# Side-chain swaps in a minibinder against Imm1

A phenylalanine at the start of a β-strand, close to a helix, marks the site on immunity protein Imm1 from *Actinokineospora alba* where an 84-residue minibinder is modelled. All structures described here are computed models of the two proteins together, and every outcome is a prediction, not a measurement.

Target sequence: MHVLTTTAPFGATLRTTDGGGVASELVVGIHDNRGALYYSDDTGSWYTHGPTPDDHGPVYAEVDFPDHSEIPAADIRAALTEYVHKQARPIGVTWKQDPFAG

Starting binder: SKLIIIINLDLDGVKARITIEIEDGRLTVTVTSDGEITVRVDGDDYEFIFTNDNGEEQRVRLRYEDDILYIRIDDFDLELPLDN

Predicted complex (target, then binder):
Amino acid sequence: MHVLTTTAPFGATLRTTDGGGVASELVVGIHDNRGALYYSDDTGSWYTHGPTPDDHGPVYAEVDFPDHSEIPAADIRAALTEYVHKQARPIGVTWKQDPFAG
Amino acid sequence: SKLIIIINLDLDGVKARITIEIEDGRLTVTVTSDGEITVRVDGDDYEFIFTNDNGEEQRVRLRYEDDILYIRIDDFDLELPLDN
């Protein structure tokens, strides 16, 4: 089993662009073997929904995520790979749509 | 099209940022740091050692080869194929 961990938290923002500017954005936060994702494009915004009901707005290197958004790092790794390859919202994780439209 | 990746590191309040841009097969890397950072560069192979005031370290390795971007942050590693 490959264990994906960090000793300190980090955050990242991935953006794809086209001739009209930013086409999509994926924000990621990771610490130890857990993290969270926030995806947006011109159709909406979503963040991950994880199995842990007690995560209270996890924060990774000053990047805030909603309650219950934390998922395993292995799922984040797979989602990042899918995002770059397909340039679309990854489907291998469970998402919750952000009700805040802006 | 262009891929931009902005990595934010935080070692107990001391911060660094690594910006990675890939456009038309070309890699550009920019780094800023509030703490001490050691950078080794060999072509499209980058190694960063970021250190805070307590001597704690975080290591980042970037390598771009054959349209694949490899990123490793401590034991978290990514292989991102950029050709579709």

That phenylalanine is target F10. Binder strand 1 pairs with the strand it begins, through backbone hydrogen bonds to target G11, T13, R15 and T17. Binder strand 8 lies along the helix bearing target R77, L80 and V84. Each variant is made from the current lead, initially the starting binder, and compared with it. All swaps are in the binder.

## I5V and L9K

Swapping I5V and L9K into strand 1 is predicted to impair binding. The smaller V5 still rests against target L14, and K9 only grazes target F10, as the leucine did. Reduced hydrophobic bulk may be responsible, but these nearly unchanged contacts do not single out either swap.

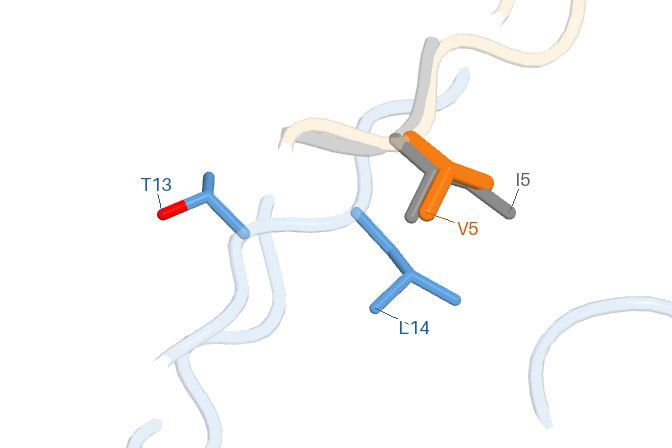
The I5V swap beside target T13 and L14, with the old side chain gray, the new one orange and target residues blue. These views use one predicted model apiece and draw its polar contacts as dashes; the text goes by what most predictions agree on, which may be fewer bonds.

## L78H and L82M

With L78H in strand 8 and L82M in the following loop, the modelled interface deteriorates sharply. Binder L78 lies against target R77 and L80, whereas histidine only brushes the latter. M82 loses a marginal contact with target V84. The more polar histidine probably suits this helix face poorly, although its effect is not isolated.

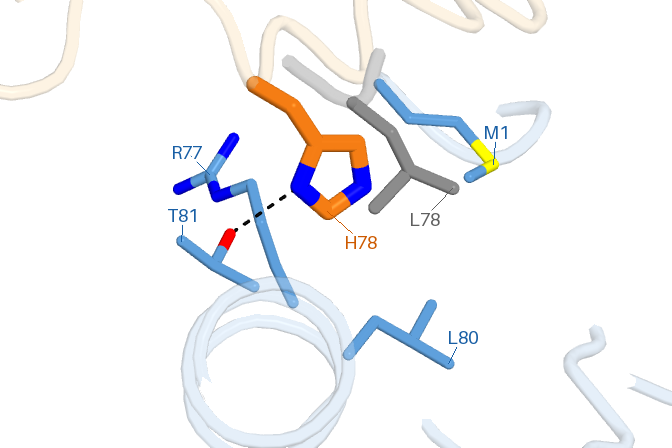
The L78H swap with target R77, L80 and T81.

## K2E and L11M

The strand 1 swaps K2E and L11M leave predicted binding essentially unchanged, and neither is kept. E2 preserves the backbone pairing with target T17 but loses a further hydrogen bond to it, while M11 gives up a faint contact with target A8. Because the pairing uses main-chain atoms, it can plausibly survive a charge reversal.

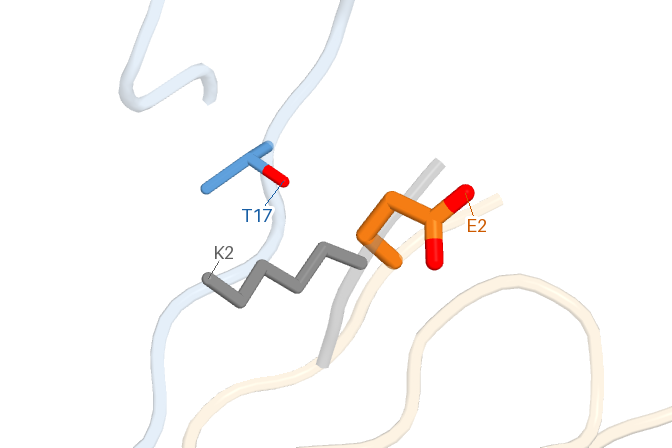
The K2E swap beside target T17.

## K2R and E79D

A variant carrying K2R in strand 1 and E79D in strand 8 ranks about level with the current lead, which stays in place. Both swaps conserve charge. R2 retains the hydrogen bonding to target T17, and D79, like the glutamate, only skims target T81.

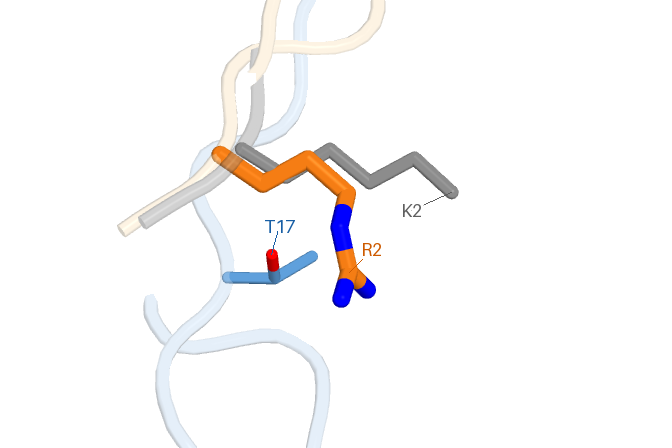
The K2R swap beside target T17.

## L3I and F76K

Together, L3I in strand 1 and F76K in strand 8 are predicted to destabilize the complex severely. Binder F76 sits among target F10, I30, A73, R77 and L80 and pairs its backbone with target T5. Lysine abandons all of this for contact with target D32, while I3 loosens the contact with target V84. Losing an aromatic ring from a largely nonpolar pocket is the likeliest cause, though L3I may contribute.

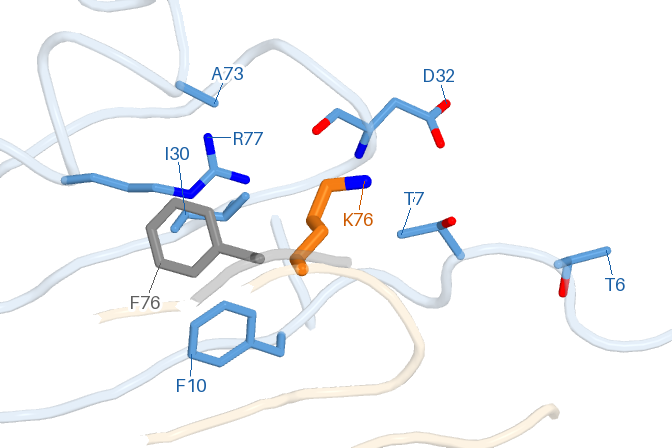
The F76K swap among target F10, I30, D32, A73 and R77.

## I73F and D74L

The variant with I73F in strand 7 and D74L in the adjoining loop is predicted to bind far more weakly. Binder D74 touches target T6 and hydrogen-bonds to target T7. Leucine, whose side chain cannot form such bonds, instead joins F73 against target F10. Lost polar contacts or crowding around that ring could each account for the result.

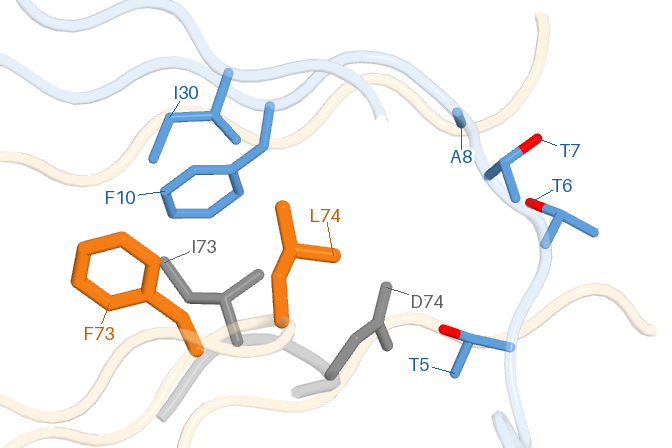
The D74L and I73F swaps near target T6, T7 and F10.

## R26E and I73V

Combining R26E in strand 3 with I73V makes no appreciable difference to the modelled interface, and the pair is not retained. Binder position 26 has no lasting target contact with either residue. V73 still meets target F10, suggesting that a smaller branched side chain suffices there.

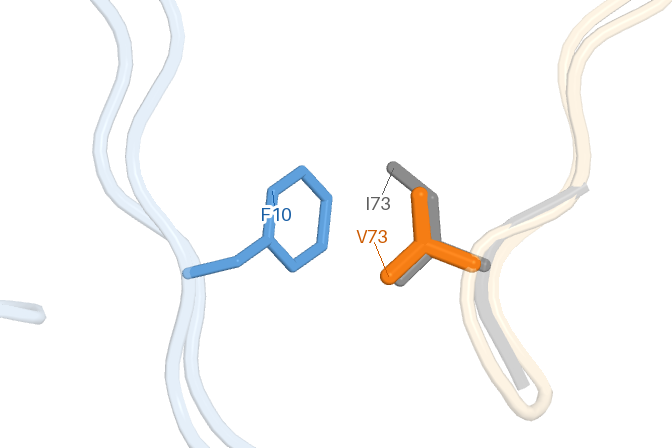
The I73V swap beside target F10.

## S1E and I6M

With S1E at the amino terminus and I6M in strand 1, the design ranks lower. M6 keeps the backbone pairing with target T13 and adds packing against target T13 and R15. E1 stays loosely near target T17 but loses a glancing contact with target Q87. These contacts do not explain the decline.

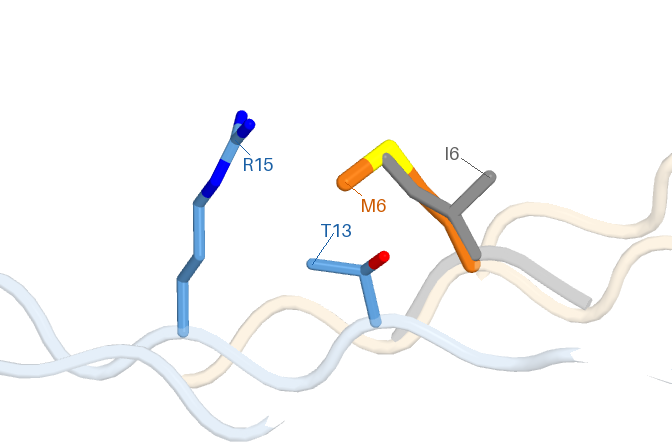
The I6M swap with target T13 and R15.

## D10L and P81D

Introducing D10L in strand 1 and P81D in strand 8 is predicted to improve binding, and this variant becomes the current lead. Binder D10 touches target A61 but holds a negative charge close to target E62. Leucine lies against both without that charge. D81, like the proline, makes only light contact with the end of the target helix. Relief of charge repulsion is a reasonable explanation, although the two swaps are not tested separately.

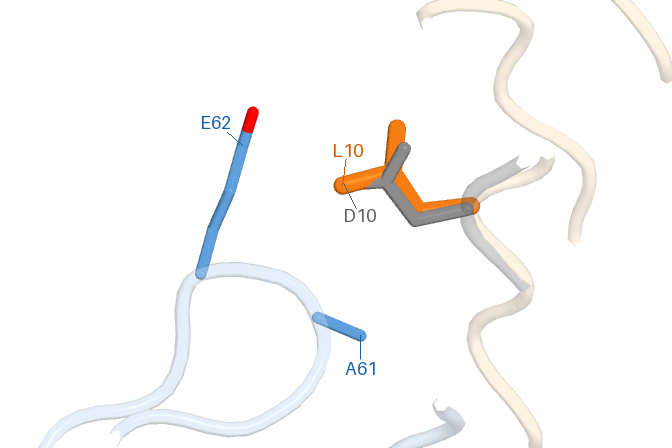
The D10L swap beside target A61 and E62.

## I4T and V31S

Adding I4T in strand 1 and V31S in strand 3 is predicted to stabilize the complex, so both join D10L and P81D in the current lead. T4 keeps the backbone pairing with target R15, and position 31 has no persistent target contact before or after. Nearby, binder K2 trades a hydrogen bond for packing against target T17. Threonine is a polar residue well suited to strands, but the contacts offer no clear reason for the gain.

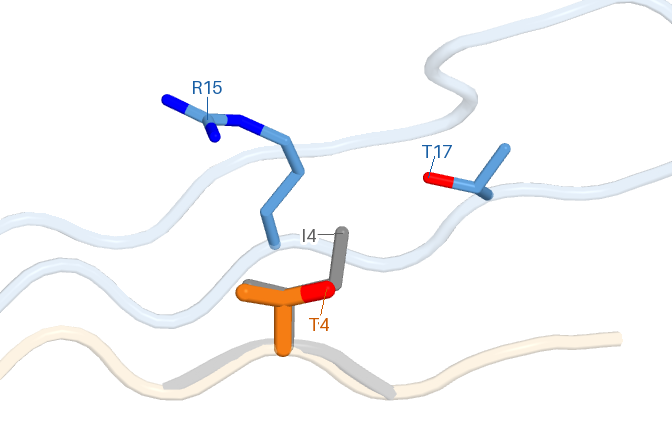
The I4T swap with target R15 and T17.

## T4W and N84H

The modelled interface deteriorates when T4W is combined with N84H at the carboxyl terminus. W4 keeps its backbone pairing and now also leans against target R15. H84 turns slight contacts with target H85 and Q87 into packing and hydrogen bonds. The cost is not evident from these changes, which show that added contacts need not raise predicted affinity.

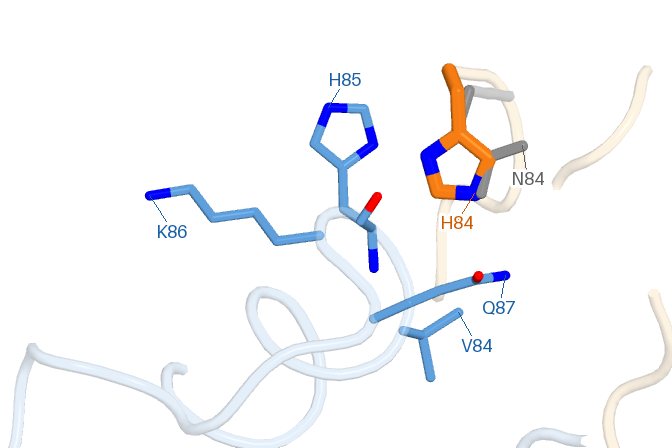
The N84H swap near target V84, H85, K86 and Q87.

## L10A and F76L

A variant bearing L10A and F76L is predicted to bind more weakly. A10 reaches target A61 but no longer E62. L76 still touches target F10 and R77, yet loses target I30 and A73 and the backbone pairing with target T5. Both swaps shrink a nonpolar side chain, so poorer filling of either site could be responsible.

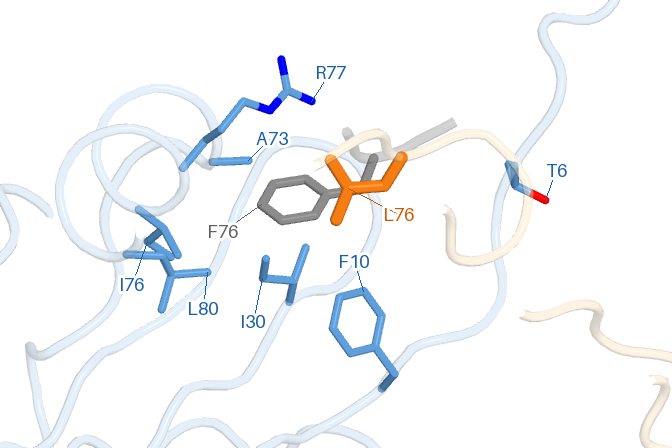
The F76L swap among target F10, I30, A73 and R77.

## I5R and E79V

The swaps I5R and E79V are predicted to impair binding greatly. Binder I5 rests on target L14, whereas arginine reaches to target V84 and hydrogen-bonds to its backbone. V79 gains a backbone hydrogen bond to target T81. The binder shifts, and strand 1 slips by two residues, pairing T4 with target T17 and I6 with target R15. A long, charged side chain probably cannot be accommodated where the isoleucine sits.

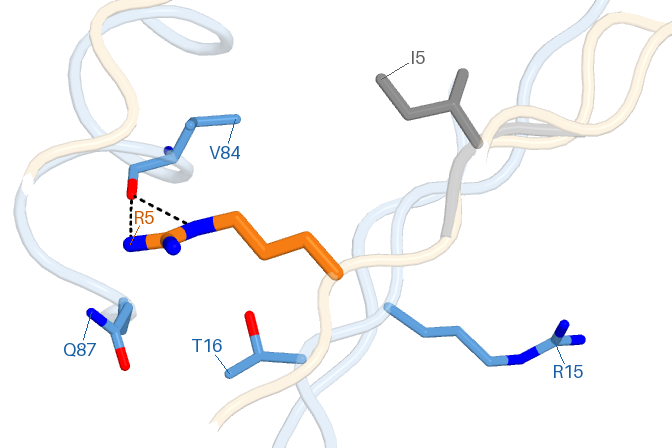
The I5R swap near target R15, T16, V84 and Q87, with the old binder laid onto the new pose.

## I7V and L82F

Predicted binding holds steady with I7V in strand 1 and L82F in the terminal loop, and the current lead is retained. V7, like isoleucine, scarcely meets target G11 and A12. F82 keeps the contact that leucine makes with target V84 in the current lead and extends to target Q87, so this edge appears to have room for a ring.

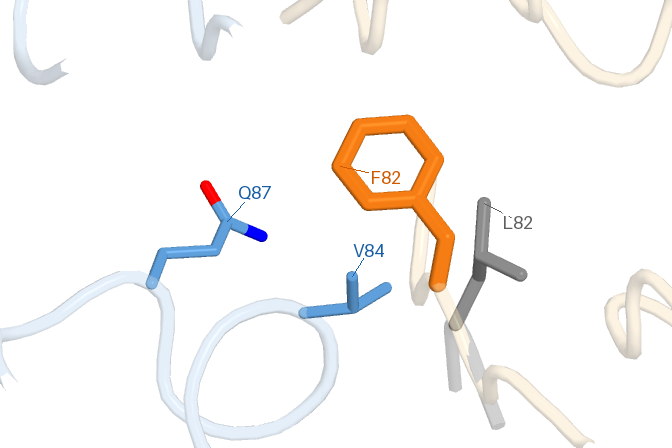
The L82F swap beside target V84 and Q87.

## I6T and D44N

Pairing I6T with the loop swap D44N leaves the ranking much the same, and neither is carried forward. T6 maintains the backbone pairing with target T13, while position 44 has no stable target contact in either form. Threonine shares isoleucine's β-branched shape, which may be enough to preserve the strand.

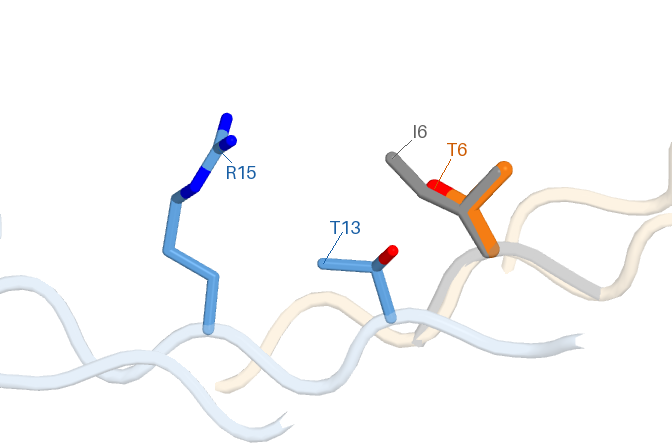
The I6T swap with target T13 and R15.

## N8F and D75S

With N8F in strand 1 and D75S in the loop before strand 8, the complex is predicted to be about as stable, so the current lead stands. F8 keeps the backbone pairing with target G11 and lays its ring over target G11 and A12, without evident benefit. S75 gives up only tenuous contacts with target V3, L4 and T5.

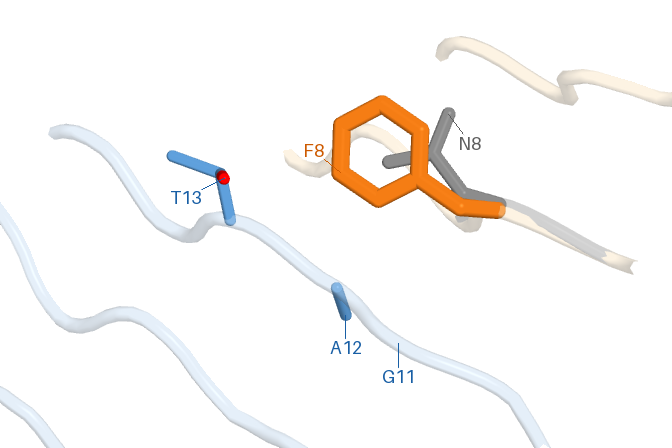
The N8F swap alongside target G11, A12 and T13.

## I5Y and D74R

The variant combining I5Y and D74R ranks far lower. Tyrosine leaves target L14 for target V84 and Q87, and R74 loses the hydrogen bond to target T7. The binder shifts, with the same slip in strand pairing seen with I5R. That recurrence suggests that large side chains at position 5 disturb the register, although D74R may add to the damage.

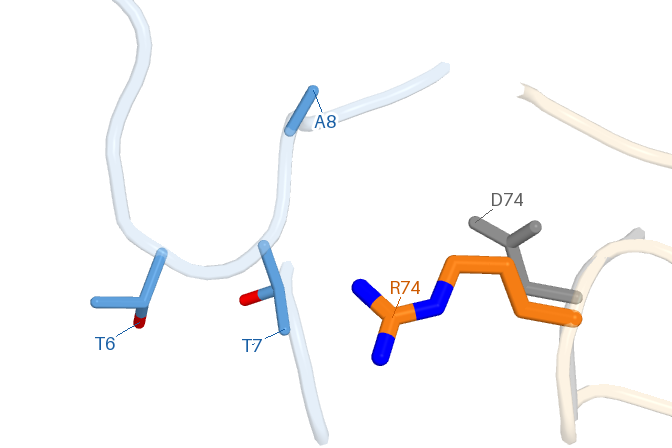
The D74R swap near target T6, T7 and A8.

## The design with I4T, D10L, V31S and P81D

The best design overall carries I4T, D10L, V31S and P81D. It ranks higher than the starting binder, and its interface is predicted with confidence.

Final binder: SKLTIIINLLLDGVKARITIEIEDGRLTVTSTSDGEITVRVDGDDYEFIFTNDNGEEQRVRLRYEDDILYIRIDDFDLELDLDN

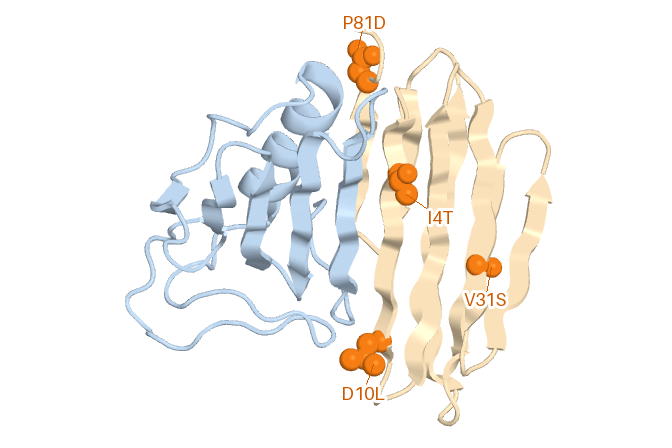
The whole final complex, with the target pale blue, the binder pale orange and side chains that differ from the start as orange spheres.

## What the predictions favor against Imm1

The predictions favor a binder strand whose positions 2, 4, 6 and 8 pair through the backbone with target T17, R15, T13 and G11. Side chains here have some freedom, and threonine is accepted at 4 and 6, but the bulkier W4 and M6 both occur in lower-ranked variants. Binder position 5 appears best served by isoleucine against target L14, and position 10 by an uncharged residue such as leucine, large enough to reach target A61 and E62.

Across the rest of the site, the models favor phenylalanine at binder position 76, in the pocket lined by target F10, I30, A73 and R77, with leucines at binder positions 3, 78 and 80 along the target helix. Isoleucine or valine suits binder position 73 beside target F10, and aspartate at 74 supplies a hydrogen bond to target T7.

Because the swaps come in pairs, these assignments remain inferences. The predictions argue most strongly against large side chains at binder position 5, charged or polar replacements at 76 and 78, and the loss of hydrogen bonding at 74. They also disfavor a negative charge beside target E62, and give little reason to add bulk merely to gain contacts.